The target was bacterial thioredoxin.

Target sequence: METKEWVGHADDCTFESAVLKTDRPALVDFWAPWCGPCRALAPVLEEIGKAYDGRANVIKVNVDESPKTAANYGVQSIPTLLFIREGKVRETLVGLTTKDKLAALIDRNLPE

Starting minibinder: GEFEEILRLIERFRGEENLSARFKLFRLIRERIREYGISEEERREVEELLREVKERDNMPEKFYERMLRTLFSQ

Computed backbone of the complex, before any changes:
């Protein structure tokens, strides 16, 4: 069965527990169904989630369903990616990107 | 009227290529629908207009349905 995803989801109710109160760093993707580049990014995020399993979580937040979280982080465009470690935004990337750029972003912000 | 404003916003959303502006337009459309309310017939008209967006963007049916649920929910 190949329906298992390496990418999690959070909303206004679960963001704190899924992203802020975890010991594991998170790459957070703000997206929406009507955003073409966001949909194009999805397979890249799956690859990253698999490559960094156990070291960083990949979490998607639908901005239409979670407006408070989007507002709290000042999201004004999508896709927007945040790398969050120890409850703090370490890096922000706006717009479509590549697996290599995301891997480099994660690597420079992981401990060690 | 109020419904015509919603239709004009959807037309702007459909043609908007700047994703930041498009993001703000979607939130505004949702806000106006919630504020004014729309009839079942008016909702179907909105759905038809947004189906053109779905086709233009090659949006899968499941994402189109999710977009509509969010737009008309709460």
């Amino acid at each position: 069965m190949e329906t298992k995803e390496w990418v999690g989801h959070a909303d206004d109710c679960t963001f704190e527990s899924a992203v802020l109160k975890t010991d594991r760093p998170a790459l957070v993707d703000f997206w929406a169904p009507w955003c073409g580049p966001c949909r194009a990014l999805a397979p890249v995020l799956e690859e990253i989630g698999k490559a960094y399993d156990g070291r960083a979580n990949v979490i998607k937040v639908n901005v239409d369903e979670s407006p408070k979280t989007a507002a709290n982080y000042g999201v004004q465009s999508i896709p927007t990616l945040l790398f969050i470690r120890e409850g703090k935004v370490r890096e922000t990337l706006v717009g479509l990107t590549t697996k290599d750029k995301l891997a480099a972003l994660i690597d420079r912000n992981l401990p060690e | 009227g109020e419904f015509e404003e919603i239709l004009r916003l959807i037309e702007r959303f459909r043609g908007e290529e700047n994703l930041s502006a498009r993001f703000k337009l979607f939130r505004l459309i949702r806000e106006r629908i919630r504020e004014y309310g729309i009839s079942e017939e008016e909702r179907r008209e909105v759905e038809e207009l947004l189906r053109e967006v779905k086709e233009r963007d090659n949006m899968p049916e499941k994402f189109y349905e999710r977009m509509l649920r969010t737009l008309f929910s709460q």

All structures and binding outcomes described here were computed, not measured.

The first mutant carried T70R in helix 4 of the binder, where threonine had rested against the target's D64. With this edit, the complex was predicted to be less stable, and the starting design remained the parent. No reliable pose emerged. Arginine could in principle pair with an acidic neighbour, but its long side chain may have fitted poorly in the threonine's place.

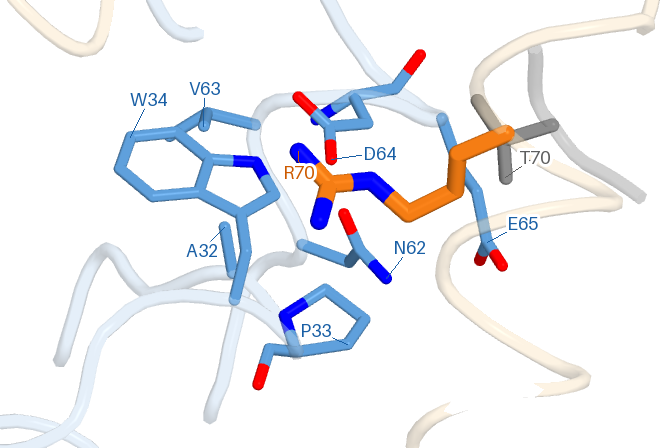
T70R laid onto the parent's pose near target residues W34, D64 and E65, with the old side chain gray, the new one orange and the target's residues blue. Only one of the repeated predictions is pictured each time, with dashes for its possible hydrogen bonds; the text counts only contacts that most of the models share.

M59E replaced a loop methionine that lay against the target's W34 and R39. As a result, predicted affinity fell, and the edit was dropped. The mutant could not be placed on the target with confidence. Glutamate might complement R39, but it was probably a poor substitute for a nonpolar chain beside the tryptophan.

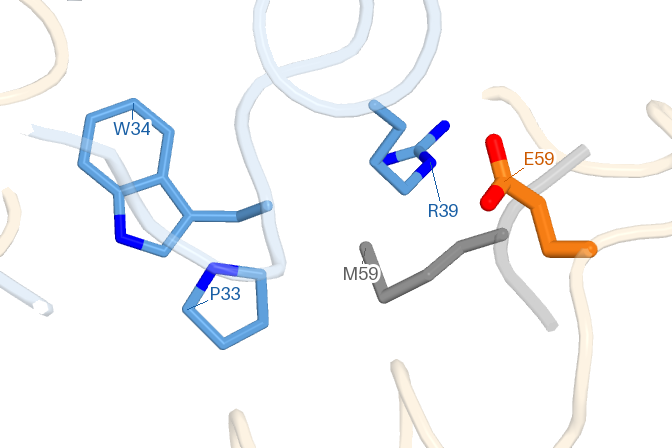
M59E laid onto the parent's pose, with target residues P33, W34 and R39.

F23L shrank a helix 2 residue that had contacted the target's W34, V63, V75, Q76 and I78. All told, this mutant was predicted to bind much more strongly, and it became the parent. Leucine retained only the packing against W34, so the benefit did not come from touching more of the target. A smaller hydrophobic side chain may have let the helix seat more comfortably.

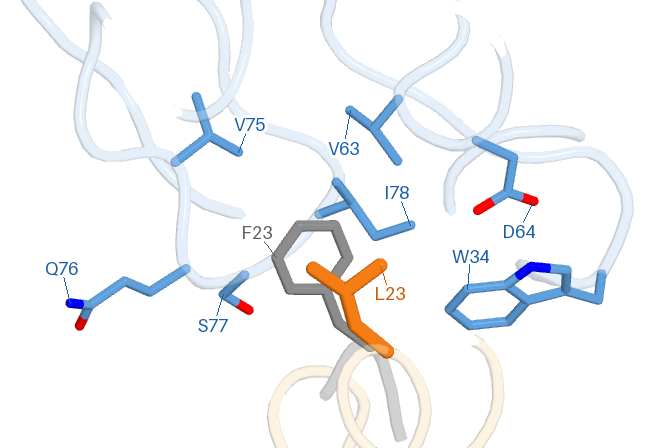
F23L with target residues W34, V63, V75, Q76 and I78.

F13V and R66Y were made together. In helix 1, F13 had leaned on the target's W34; in helix 4, R66 had lain against the target's W31 and P33 and formed a salt bridge with E65. Predicted binding deteriorated sharply after these edits, and neither was kept. The binder adopted a different pose, with V13 making no lasting contact and Y66 meeting the target's S77, V94 and G95. Either edit could have removed an anchor for the original pose.

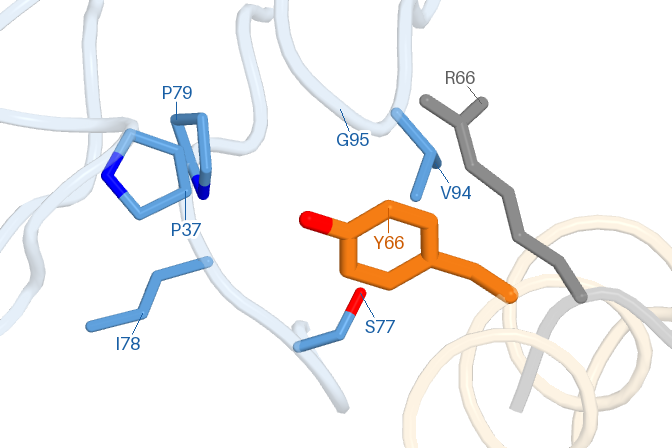
R66Y, with the old binder laid onto the new pose, near target residues S77, V94 and G95.

R27M changed a helix 2 arginine that only grazed the target's V63 and A70. Given this edit, modelled binding dropped steeply, and the parent was retained. Methionine did pack against V63, so the contacts did not explain the loss. The arginine's charge or hydrogen-bonding ability may have mattered more than its light touch suggested.

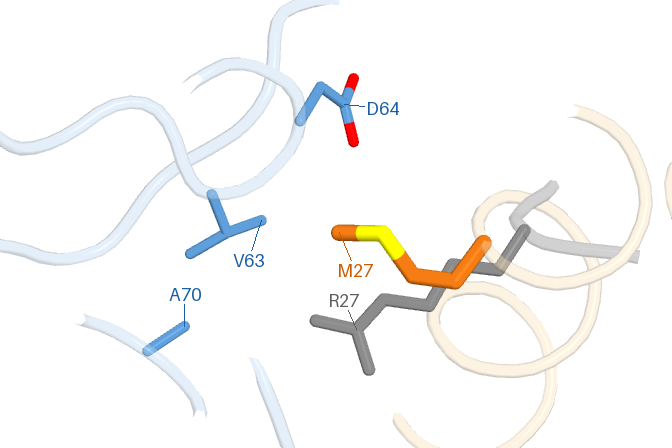
R27M with target residues V63, D64 and A70.

The next mutant combined F13Y, at the phenylalanine contacting the target's W34, with R30E, at a helix 2 arginine hydrogen-bonded to the backbone of the target's D64. Introduced together, the edits severely compromised predicted affinity and were discarded. No dependable pose was found. Glutamate cannot donate the arginine's hydrogen bond and might repel D64, but its effect could not be separated from the tyrosine's.

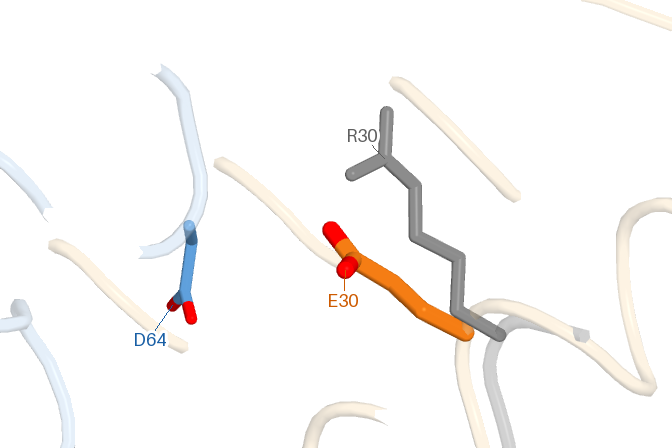
R30E laid onto the parent's pose, with target residue D64.

F13Y was then made alone, adding a hydroxyl to the ring that sat against the target's W34. The complex was predicted to be far less stable, and the parent stood. Again the pose was uncertain. This edit was enough for a large loss without R30E, which suggested that the site had little tolerance for extra length or polarity at the ring's tip.

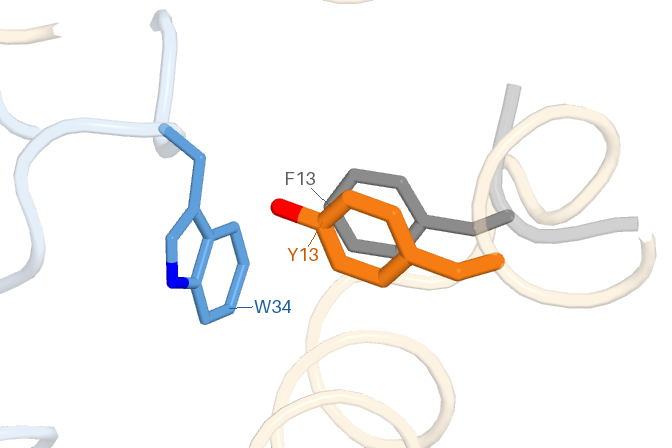
F13Y with target residue W34.

M59S put a short, polar side chain in place of the loop methionine that contacted the target's W34 and R39. Much of the predicted affinity was lost as a result, and methionine stayed. Serine no longer reached W34 and only brushed the target's P33 and R39. Together with M59E, this pointed to a need for a long, nonpolar side chain beside the tryptophan.

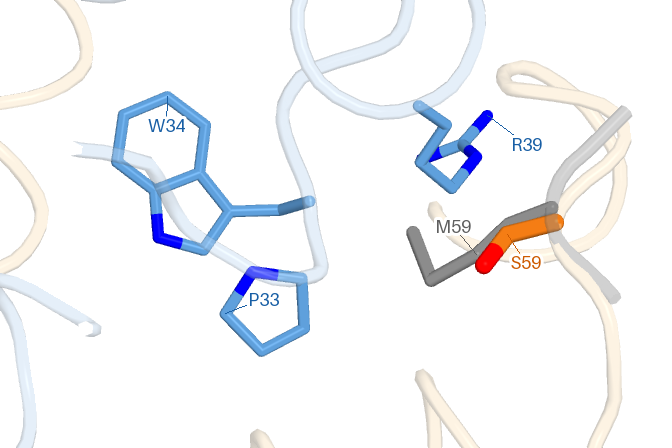
M59S with target residues P33, W34 and R39.

L23A trimmed the helix 2 leucine, which lay against the target's W34, to a methyl group. Overall, the mutant was expected to bind far more weakly, and it was set aside. It had no trustworthy pose. Position 23 seemed to prefer an intermediate size, with phenylalanine perhaps too bulky and alanine too small to cover the target's surface.

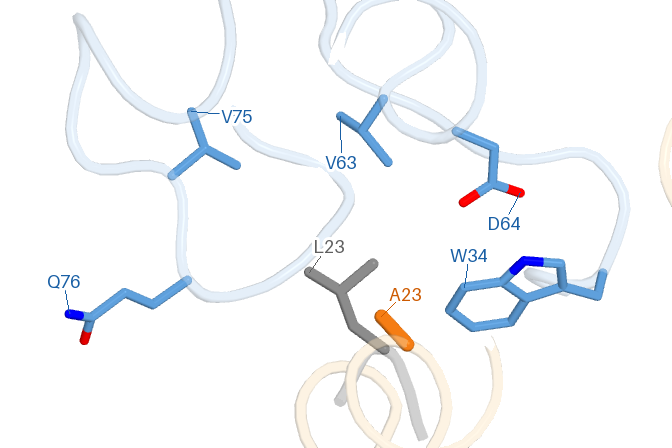
L23A laid onto the parent's pose, with target residues W34, V63, V75 and Q76.

F26M replaced a helix 2 ring that touched the target's W34 and D64. Predicted binding improved after this edit, and the mutant became the parent. Methionine kept the W34 contact but not the one with D64. Elsewhere, the binder's R27 gained a hydrogen bond to the backbone of the target's V75, while the binder's R22, R30 and D57 lost theirs to the target's W34, D64 and R39, respectively. A flexible side chain may have fitted the tryptophan better than a rigid ring, though the many shifts left the cause uncertain.

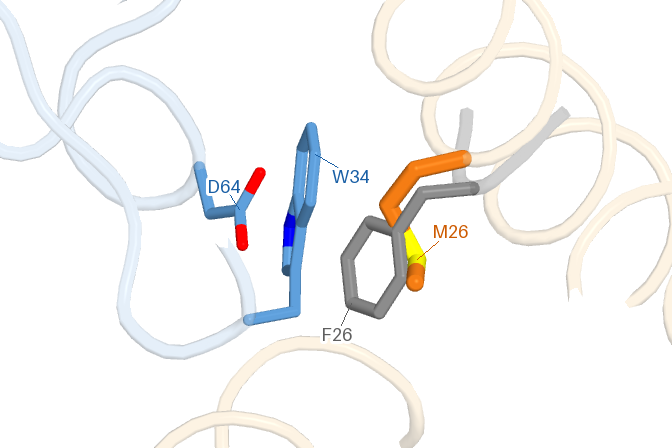
F26M with target residues W34 and D64.

F13N placed a small amide where phenylalanine had met the target's W34. With this edit, computed binding fell sharply, and the parent was unchanged. No convincing pose was obtained. Asparagine probably offered too little nonpolar surface to replace the ring.

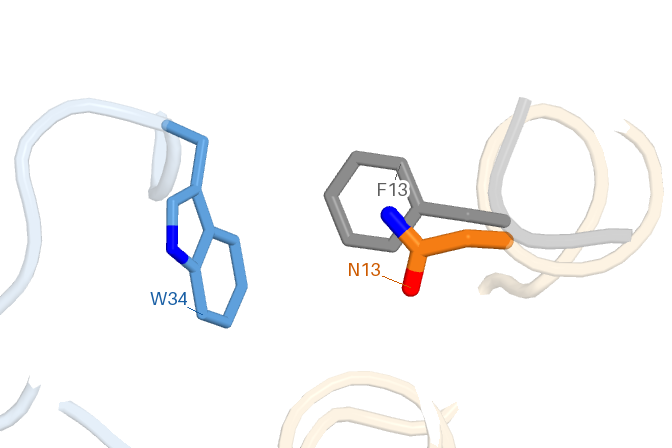
F13N laid onto the parent's pose, with target residue W34.

S20G and I38L came as a pair. In helix 2, S20 had hydrogen-bonded to the backbone of the target's Q76 and packed against S77, whereas the binder's loop residue I38 had no persistent target contact. Together they gave an improved predicted affinity, and both entered the parent. G20 only skimmed Q76 and S77, and L38 stayed clear of the target. The binder's R30 regained its hydrogen bond to the target's D64, while R27 lost its bond to the target's V75 and M59 moved off the target's R39. Glycine might have allowed a closer approach, or leucine might have helped the fold, but neither was tested alone.

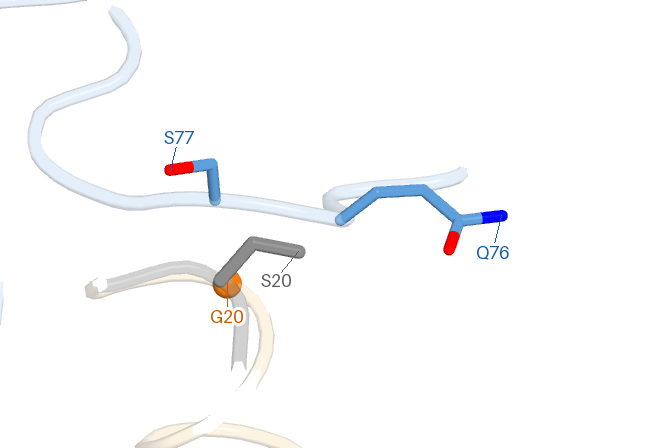
S20G with target residues Q76 and S77.

L50F enlarged a helix 3 residue that made no regular contact with the target. The complex was predicted to be about as stable as before, and the edit was not adopted. Phenylalanine also stayed off the target, although the binder's M59 returned to the target's R39. Distance from the interface probably explained the tolerance.

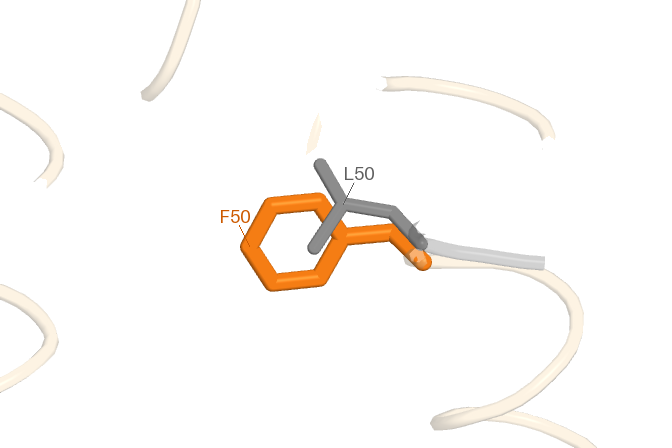
L50F, with no target residue close enough to be drawn.

R66D reversed the charge of the helix 4 arginine that contacted the target's W31 and P33 and paired with E65. Predicted affinity declined as a result, so arginine was kept. Aspartate touched only P33, and the return of the hydrogen bond from the binder's R27 to the target's V75 did not make up the difference. The likely costs were the missing salt bridge and the loss of arginine's long stem against W31.

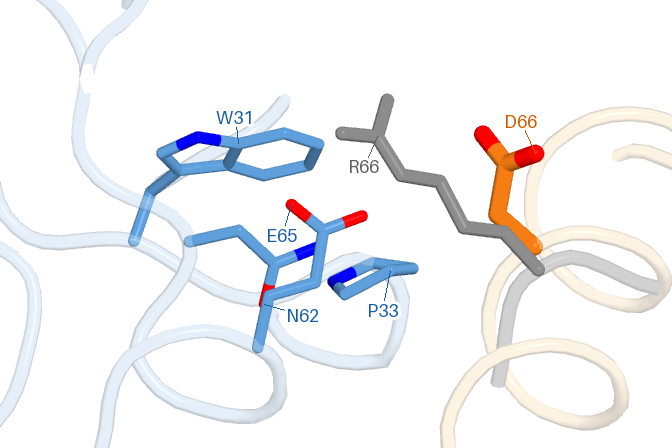
R66D with target residues W31, P33 and E65.

T70R was tried again in the current parent, where the threonine contacted both D64 and E65 of the target. On balance, the mutant was predicted to bind more weakly and was not carried forward. Arginine kept both contacts and hydrogen-bonded to the backbone of D64, but the binder's R30 lost its own bond there. The binder's D57 and M59 picked up contacts with the target's R39. The two arginines may have competed for one site, and no salt bridge formed from position 70 to offset the extra bulk.

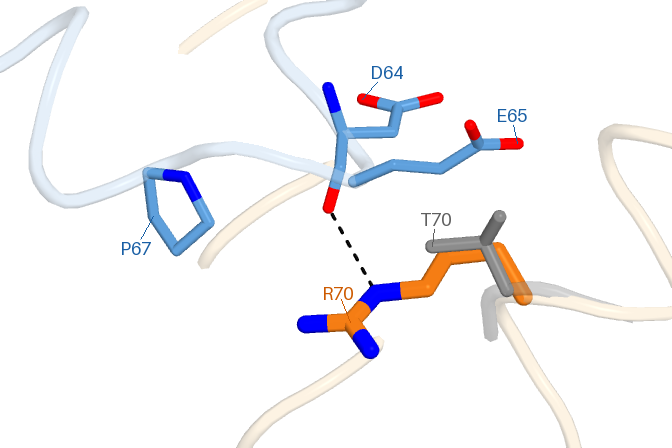
T70R with target residues D64, E65 and P67.

F13L exchanged the ring beside the target's W34 for an aliphatic side chain. Modelled binding deteriorated greatly after the edit, and phenylalanine stayed. Leucine made no sustained target contact, although the binder's M59 regained the target's R39. Hydrophobicity alone was apparently insufficient: the position seemed to need the reach and flat face of phenylalanine, without tyrosine's hydroxyl.

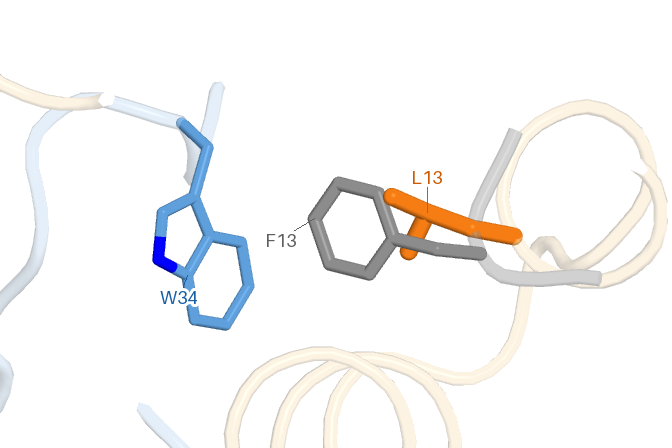
F13L with target residue W34.

L19Y altered a helix 2 leucine that rested on the target's C35 and P37. Given this edit, predicted binding stayed roughly level, and the parent was kept. Tyrosine preserved both contacts and also reached the target's W34. The site appeared to have room for a ring, but the added contact brought no clear benefit.

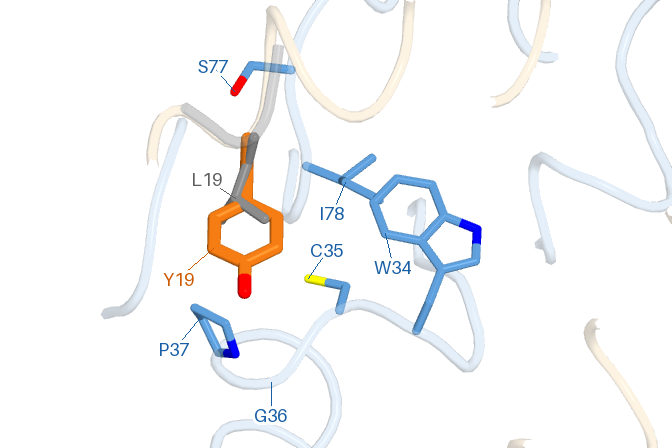
L19Y with target residues W34, C35 and P37.

The best design carried S20G, F23L, F26M and I38L. It had a confidently modelled interface and was predicted to bind much more strongly than the starting design.

Final sequence: GEFEEILRLIERFRGEENLGARLKLMRLIRERIREYGLSEEERREVEELLREVKERDNMPEKFYERMLRTLFSQ

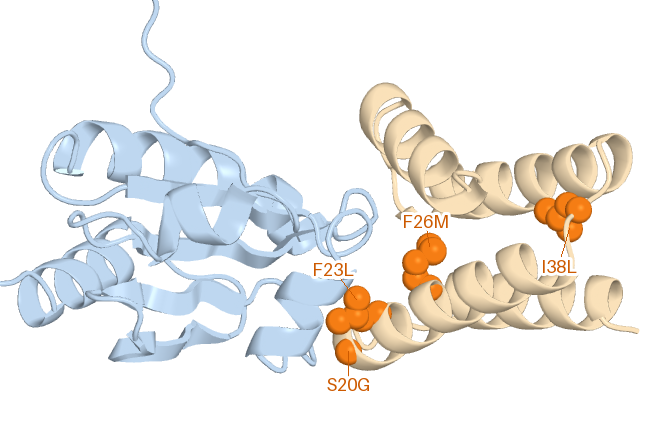
The whole final complex, with the target pale blue, the binder pale orange and the side chains that differ from the start shown as orange spheres.

Against this target, the predictions favored a closely fitted, largely nonpolar surround for W34, supplied by the binder's F13, R22, L23, M26, M59 and M67. Position 13 needed phenylalanine, as every replacement tried came with a large predicted loss. Position 23 did best with the medium-sized leucine, which in the final model also reached the target's V63, V75 and Q76. Methionine was preferred over phenylalanine at 26, and over glutamate or serine at 59.

Around this core, the models favored arginine at 66, lying across the target's W31 and P33 and pairing with E65, and threonine at 70 against the target's D64 and E65. Arginine was also preferred to methionine at 27, for unclear reasons. The binder's R30 bonded to the backbone of the target's D64, P60 met the target's R39, and F63 covered the target's W31, P33 and R39, but none of these binder positions was tested alone. Leucine or tyrosine served at 19, beside the target's C35 and P37, and G20 and L38 were supported only as a pair.

The predictions argued against polar or undersized replacements at 13, 23 and 59, an acidic residue at 66, and arginine at 70. They also gave little reason to add contacts for their own sake, since the largest predicted gain came from a smaller side chain that initially touched less of the target.